# Shaping a minibinder against an arrestin-like domain

A tyrosine sits midway along a loop of the target, an arrestin-like N-terminal domain-containing protein from Planctomycetia. This loop and its neighbouring strands form the site for a 73-residue minibinder. All structures and effects described here come from computation, not from experiment.

Target sequence: MQFDPLISIRLDLADREYQSGDILECEYQIDAVESEEMHAVEAAVLWYTSGKGDEDQGIHYYQRETRKSRHLDQPDLRVLTHFTTTLPNSPFSYEGTNLKIQWCVRVRILIQRDGPNLREYIHDQGFQLHRLPLLQS

Starting binder: MDEEVQKKLNLIIEYGKKKGLDVYPKIKTGDIIYLIVSDKDGEQYVYENDNKIYDEDKNEVDIDELIKKIKNQ

A model of the two together, with the target as the first chain:
Amino acid sequence: MQFDPLISIRLDLADREYQSGDILECEYQIDAVESEEMHAVEAAVLWYTSGKGDEDQGIHYYQRETRKSRHLDQPDLRVLTHFTTTLPNSPFSYEGTNLKIQWCVRVRILIQRDGPNLREYIHDQGFQLHRLPLLQS
Amino acid sequence: MDEEVQKKLNLIIEYGKKKGLDVYPKIKTGDIIYLIVSDKDGEQYVYENDNKIYDEDKNEVDIDELIKKIKNQ
């Protein structure tokens, strides 16, 4: 019996409430998949819109690692990986009636198991991005 | 779709870009479906495809006053 890959994402703030200019620290790891089955892993910090019929997104941070060949000396794409990024000054999380602006860390993997086809798995870890209030001027 | 509101949203986009503000429009078939814009102080304004603009607290904002604010930044 094969299990679906498990994608684990951990953010440094337990409440996942960030302000503009904060450094977001992320760790992620892939389990329940053999190293040889991993074709690629991508991690992104992004915002997206949701609402009536339209989605769009903006990518703030992106990294990708791919298996160059099935020969030896390839890195294990499953290992615990850490990255940081400084969060931007716009746009902010927004929960409107017709539009939502949502932030997440997205990890996407491509797996090859039974035959030549690649399978895609995605996990999102949501967080909130708020405006940093101006200091008293 | 209210044509007068669409013209005003286009003005916000034009002035916002000229002033170097962050502007995120979504345009479909010539119509602005949503617009996200920040002023120079970082305040966010959102058009949600309902002929109205809202601030971060979801209070309706007078579009003409927002145009003036952005134009004068």

That tyrosine is the target's Tyr94, which the binder's Val46, Glu48 and Lys58 initially surround. Every replacement is in the binder, and each mutant is compared with the reference, the best design so far.

## 1. Positions 56 and 58

Is changing Glu56 to Gln and Lys58 to Asn predicted to improve binding, or is it a liability? It improves predicted binding, and this mutant becomes the reference.

Both residues lie in a loop. Glu56 forms a salt bridge with the target's Arg131, which neutral Gln only grazes. Lys58 lies against the target's Tyr94 and Glu95 and hydrogen-bonds to the Glu95 backbone, whereas the shorter Asn hydrogen-bonds to Tyr94. That bond may outweigh the lost salt bridge, but neither replacement is tested alone.

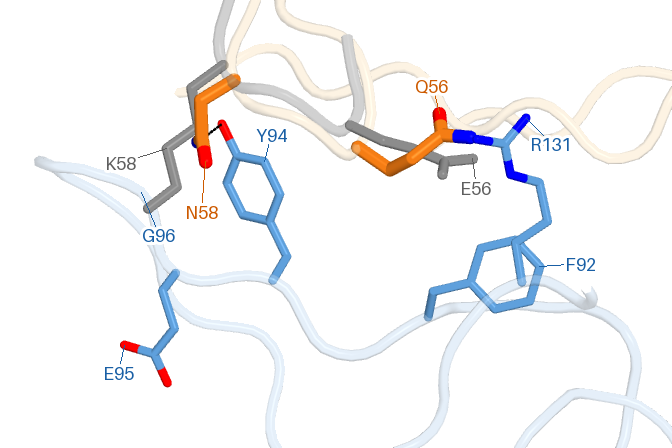
Lys58 to Asn and Glu56 to Gln near the target's Tyr94, Glu95 and Arg131, with old side chains gray, new ones orange and target residues blue. The close-ups each come from a single predicted structure, whose polar contacts are dashed; the discussion ignores those that don't recur across predictions.

## 2. Position 43

True or false: Glu43 to Asp strengthens predicted binding. False; it is essentially unchanged, and the reference stays.

Glu43, on the third strand, rests against the target's Arg131 and forms a salt bridge with it. Asp, one carbon shorter, loses the packing but keeps the bridge, suggesting that charge matters more here than length.

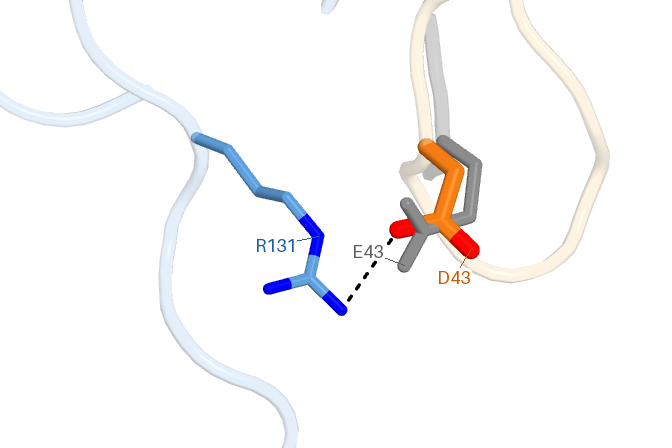
Glu43 to Asp beside the target's Arg131.

## 3. Positions 39 and 73

Is binding enhanced by changing Asp39 to Thr and Gln73 to Met? No, it is predicted to be diminished, and neither is kept.

Neither position, on the second strand and at the chain's end respectively, holds a steady target contact before or after. Elsewhere, the binder's Glu43 loses its salt bridge to the target's Arg131. This may account for the decline, though it cannot be traced to either replacement.

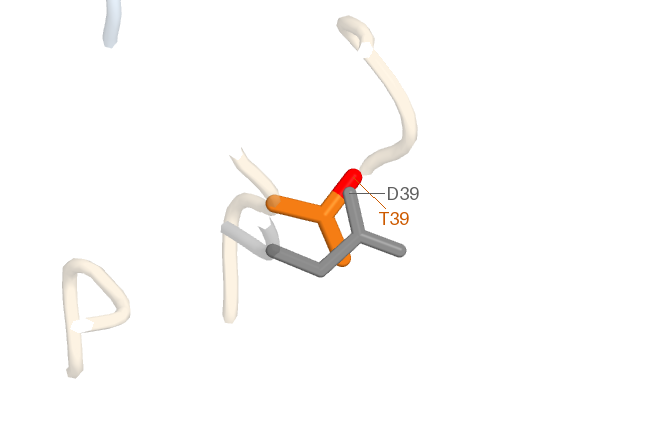
Asp39 to Thr, with no target residue near enough to draw.

## 4. Position 22

Does Asp22 to Ser improve binding, or is it a liability? It is a predicted liability and is dropped.

Asp22, on the first strand, packs against the target's Ser90 and hydrogen-bonds to it. The smaller Ser scarcely reaches it. The binder's Tyr24 also loses its hydrogen bond to Ser90, while the binder's Ser38 gains one. That rearrangement apparently fails to make up for a well-placed carboxylate.

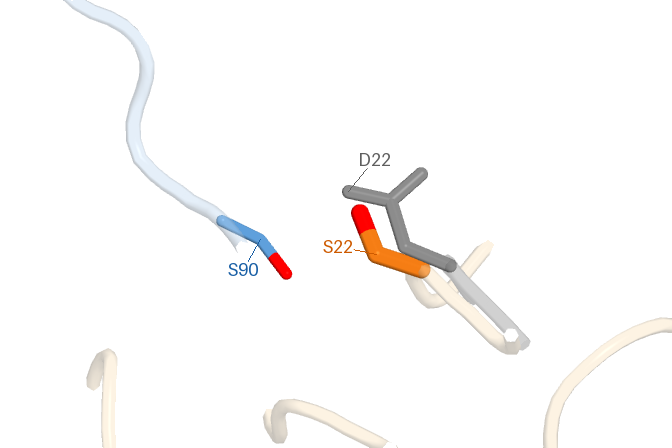
Asp22 to Ser beside the target's Ser90.

## 5. Position 38

True or false: Ser38 to Val strengthens predicted binding. True, and this mutant is the new reference.

Ser38, on the second strand, only brushes the target's Ser90. Val packs against both Ser90 and the target's Phe92. Its branched, nonpolar side chain probably fills space that the small hydroxyl leaves open.

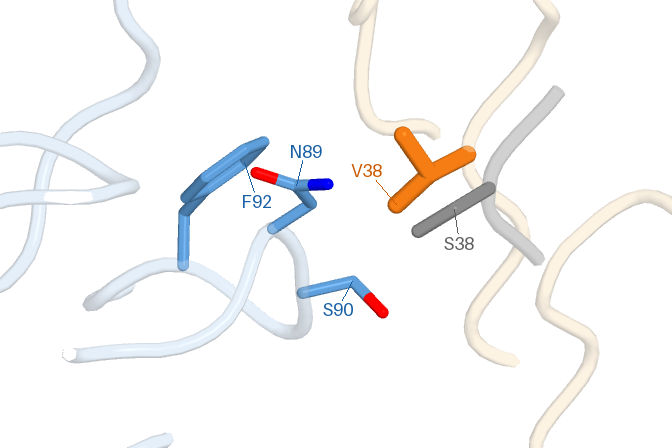
Ser38 to Val near the target's Asn89, Ser90 and Phe92.

## 6. Position 43

With Val38 in place, is binding enhanced by Glu43 to Asp? No, it is essentially unaltered in the prediction, so Glu stays.

Either acid forms the salt bridge with the target's Arg131. Arginine's long, flexible side chain can plausibly accommodate both lengths.

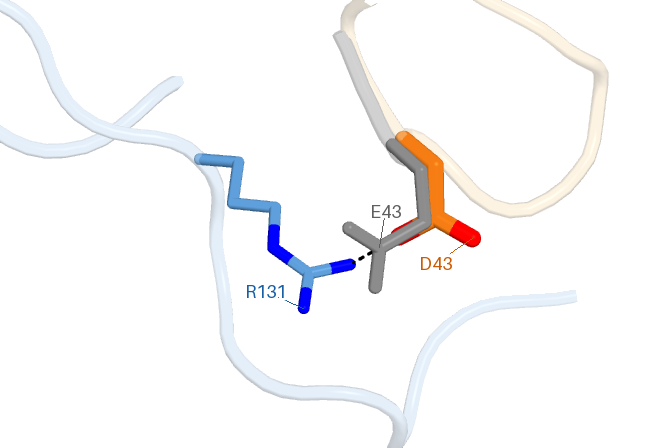
Glu43 to Asp facing the target's Arg131.

## 7. Positions 22 and 40

Does changing Asp22 to Glu and Lys40 to Met improve binding, or is it a liability? The prediction makes it a liability, and the reference stands.

Glu22 still packs against the target's Ser90 but lacks Asp's hydrogen bond. Loop position 40 has no lasting target contact as Lys or Met. Since Ser22 loses the same bond, Asp's particular reach seems to matter, although Met40 may share the blame.

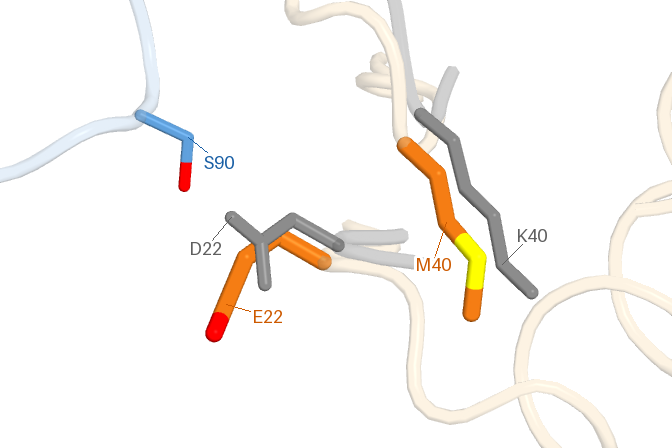
Asp22 to Glu and Lys40 to Met, with the target's Ser90.

## 8. Positions 43 and 44

True or false: changing Glu43 to Arg and Gln44 to Trp strengthens binding. False; predicted binding is far weaker, and both are discarded.

In the reference, Glu43 pairs with the target's Arg131, while its strand neighbour Gln44 packs against the target's Phe92 and hydrogen-bonds to that residue's backbone. The mutant cannot be placed reliably, so its contacts are unknown. Arg could repel Arg131, and bulky Trp cannot reproduce the amide's bonding geometry; either might be responsible.

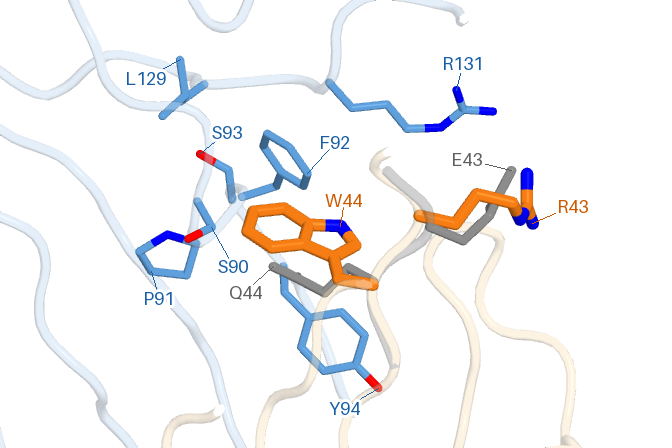
Gln44 to Trp and Glu43 to Arg, laid onto the reference's pose near the target's Phe92, Tyr94 and Arg131.

## 9. Position 47

Is binding enhanced by Tyr47 to Arg? No, the modelled binding is diminished, so Tyr stays.

Tyr47, on the third strand, just grazes the target's Leu99, and Arg makes no steady contact. A salt bridge between the binder's Lys26 and the target's Asp56 also disappears. These changes leave the cause uncertain, but the aromatic ring may help support the binder's own sheet.

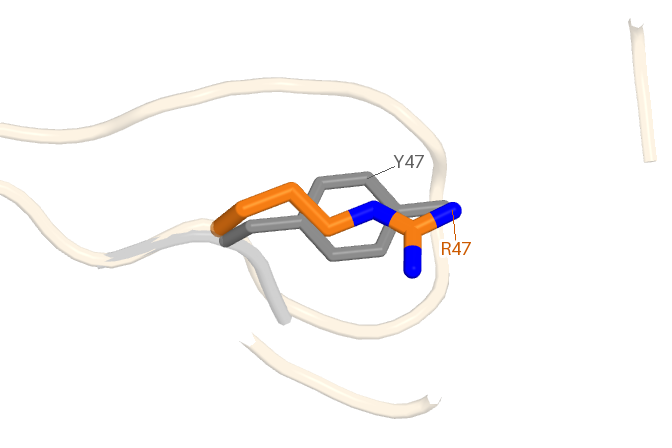
Tyr47 to Arg, with no target residue within drawing range.

## 10. Positions 49 and 73

Does changing Asn49 to Gly and Gln73 to Met improve binding, or is it a liability? It improves predicted binding, and both enter the reference.

The binder's Asn49, in a loop, has no stable target contact. Gly lightly touches the target's Lys52, and the binder's Ile33 now packs against that lysine, although the bridge from binder Lys26 to target Asp56 is lost. Position 73 still makes no steady contact. Glycine's backbone freedom may let the loop settle closer, but this pair does not separate the two effects.

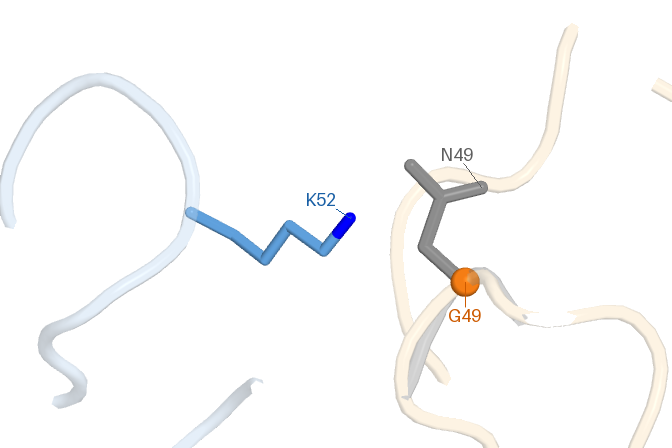
Asn49 to Gly near the target's Lys52.

## 11. Position 1

True or false: Met1 to Pro strengthens binding. False; computed binding is essentially unchanged, and Met remains.

Neither residue engages the target. At the start of the chain, proline's rigid ring probably has little to disturb.

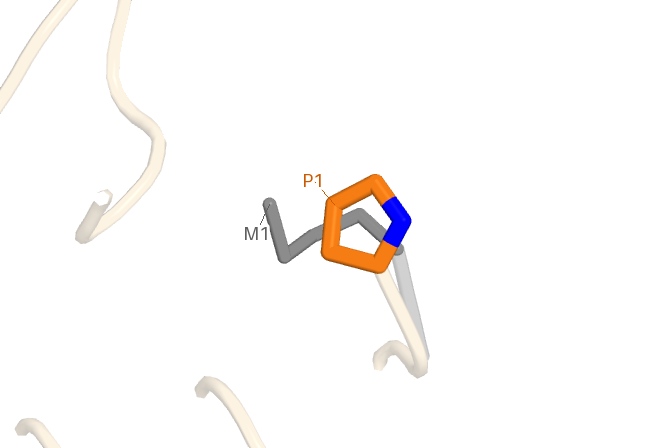
Met1 to Pro, with no target residue close enough to show.

## 12. Positions 21 and 29

Is binding enhanced by changing Leu21 to Asn and Thr29 to Asp? No, it is predicted to be essentially unaltered, and neither is adopted.

Both loop positions lack steady target contacts before and after. The binder's Val38 regains packing against the target's Phe92, which has lapsed in the reference, but this brings no evident benefit.

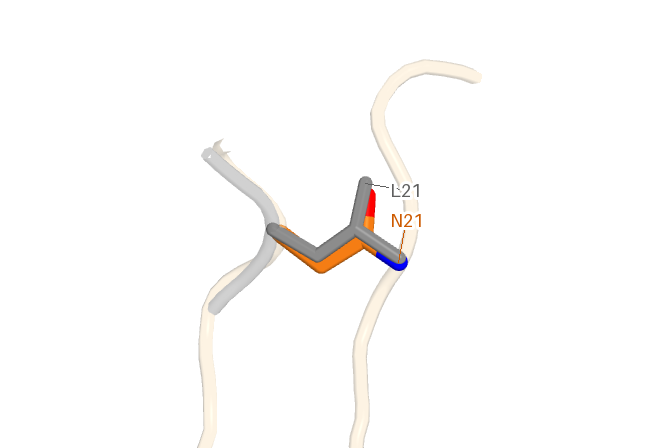
Leu21 to Asn, with no target residue near enough to appear.

## 13. Positions 3 and 43

Does changing Glu3 to Lys and Glu43 to Asp improve binding, or is it a liability? Neither; the predicted effect is neutral, and the reference holds.

The charge reversal lies in the first helix, with no steady target contact, and Asp43 keeps the bridge to the target's Arg131. Binder Val38 gains packing on target Phe92, while binder Glu48 loses packing on target Asn98. These shifts may be minor or may offset each other.

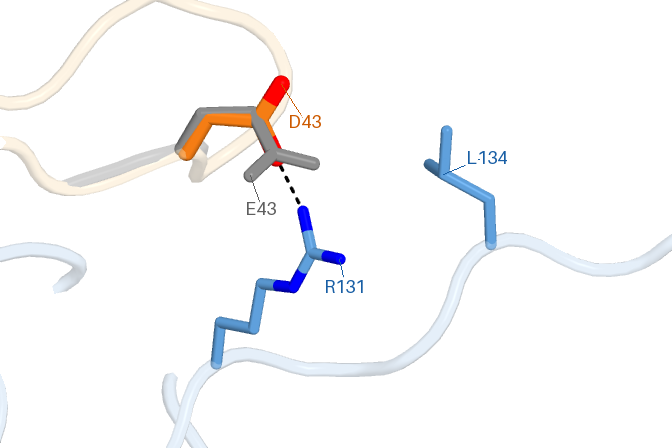
Glu43 to Asp near the target's Arg131 and Leu134.

## 14. Position 44

True or false: Gln44 to Glu strengthens binding. False; predicted binding falls sharply, and Gln is retained.

The mutant yields no trustworthy bound arrangement. Glu has nearly the shape of Gln, but its charged carboxylate cannot donate a hydrogen bond. If Gln44 donates to the backbone carbonyl of the target's Phe92, Glu would both break that bond and put a charge against an aromatic surface. This lone replacement shows that position 44 is sensitive in itself.

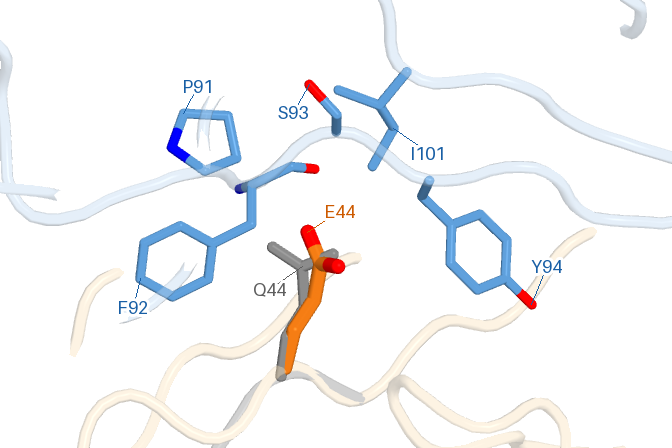
Gln44 to Glu, laid onto the reference's pose near the target's Pro91, Phe92, Tyr94 and Ile101.

## 15. Position 34

Is binding enhanced by Tyr34 to Glu? No, it is expected to be diminished, so Tyr is kept.

Tyr34, on the second strand, packs against the target's Thr49 and Leu99 and hydrogen-bonds to its Asp56. Glu keeps only the Leu99 contact and probably repels Asp56. The binder's Ile33 also leaves the target's Lys52. A new hydrogen bond from binder Lys26 to the backbone of target Asp54 apparently cannot compensate.

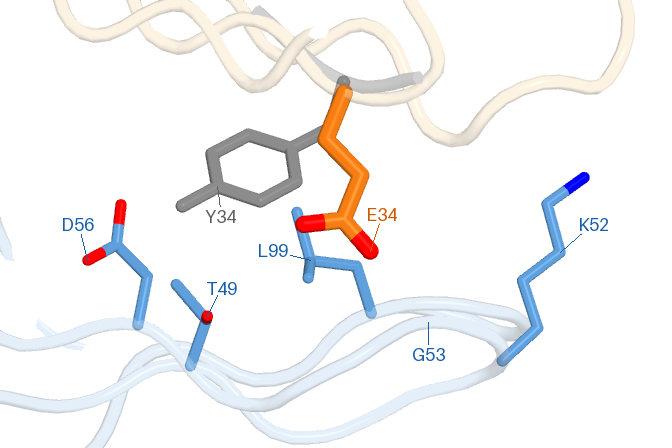
Tyr34 to Glu among the target's Thr49, Lys52, Asp56 and Leu99.

## 16. Position 49

Does Gly49 to Ala improve binding, or is it a liability? It is a liability in the prediction, and Gly stays.

Ala loses glycine's light touch on the target's Lys52, and the neighbouring binder Glu48 stops packing on the target's Asn98. That packing also vanishes in the neutral mutant 13, so it is an incomplete explanation. Since designs with Asn or Ala here both trail the Gly design, the loop may need a shape that a side chain hinders.

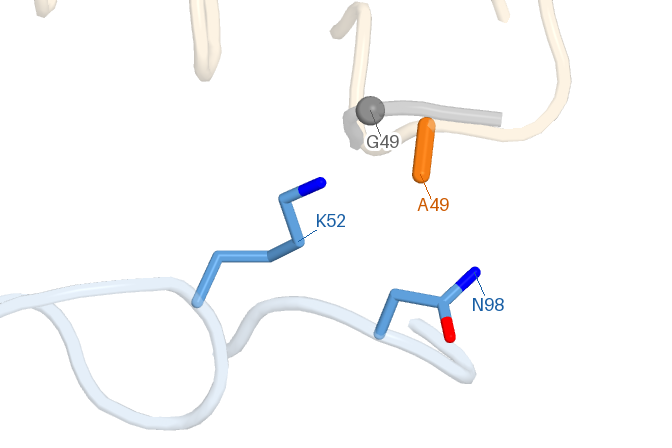
Gly49 to Ala near the target's Lys52 and Asn98.

## 17. Positions 32 and 43

True or false: changing Ile32 to Val and Glu43 to Asp strengthens binding. False; predicted binding is about the same, and neither is carried forward.

Position 32, on the second strand, has no steady target contact with either side chain. Asp43 again preserves the salt bridge to the target's Arg131, consistent with either acid serving.

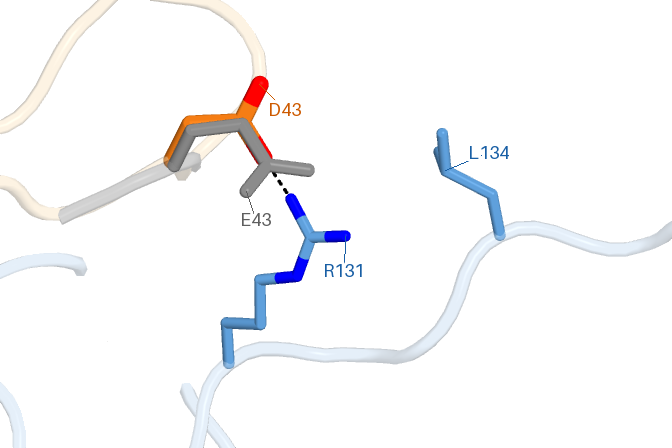
Glu43 to Asp, with the target's Arg131 and Leu134.

## 18. Positions 38 and 44

Is binding enhanced by changing Val38 to Asn and Gln44 to Leu? No, predicted binding is greatly diminished, and both are rejected.

This mutant has no dependable placement on the target. Asn puts a polar group where Val packs against the target's Ser90, and Leu cannot make Gln44's hydrogen bond to the target's Phe92 backbone. The large loss echoes the other mutants lacking Gln44, but Asn38 may contribute.

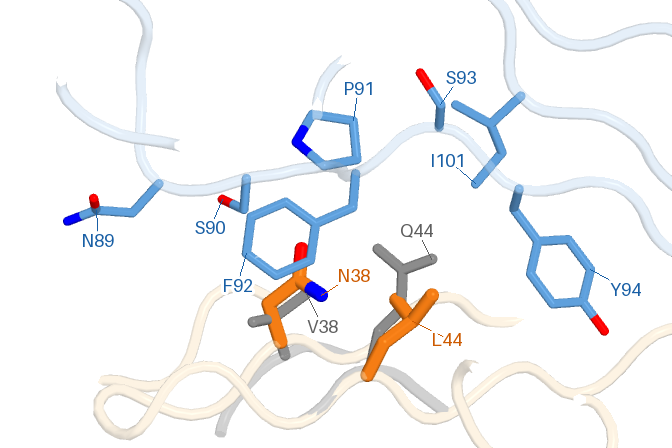
Gln44 to Leu and Val38 to Asn, laid onto the reference's pose near the target's Ser90, Phe92 and Tyr94.

## The resulting design

Mutant 10 is the best overall, with a confidently modelled interface and far better predicted binding than the start. It carries Ser38 to Val, Asn49 to Gly, Glu56 to Gln, Lys58 to Asn and Gln73 to Met.

Final binder: MDEEVQKKLNLIIEYGKKKGLDVYPKIKTGDIIYLIVVDKDGEQYVYEGDNKIYDQDNNEVDIDELIKKIKNM

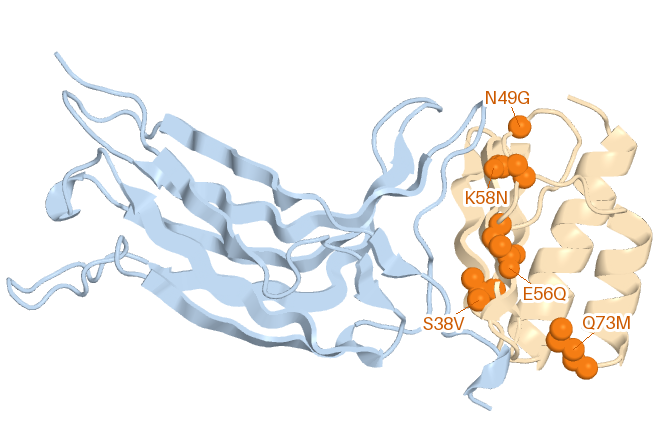
The whole final complex, with the target pale blue, the binder pale orange and side chains that differ from the start as orange spheres.

## What this target wants

The predictions favor a binder that grips the target's loop from Ser90 to Leu99 with precisely placed polar groups and nonpolar packing. The binder's Gln44 appears the most sensitive, offering a neutral amide to the Phe92 backbone. Around the target's Ser90, the preferred residues are Asp22 for hydrogen bonding and a compact, nonpolar Val38. Binder Asn58 bonds to the target's Tyr94 and Glu95 backbone, though its benefit is seen only together with Gln56.

Beyond that loop, the predictions favor an aromatic hydrogen-bond donor at binder position 34 for the target's Asp56, either acid at 43 for its Arg131, and Gly at 49 near its Lys52, where binder Ile33 also packs. The binder's Tyr24, Ile36, Val46 and Glu48 carry further contacts, with Glu48 bonding to the target's Tyr94 and the backbone from Thr97 to Leu99, but these positions are never varied.

The predictions argue against replacing Gln44, shortening or lengthening Asp22, putting an acid at 34 or Arg at 47, and adding a side chain at 49.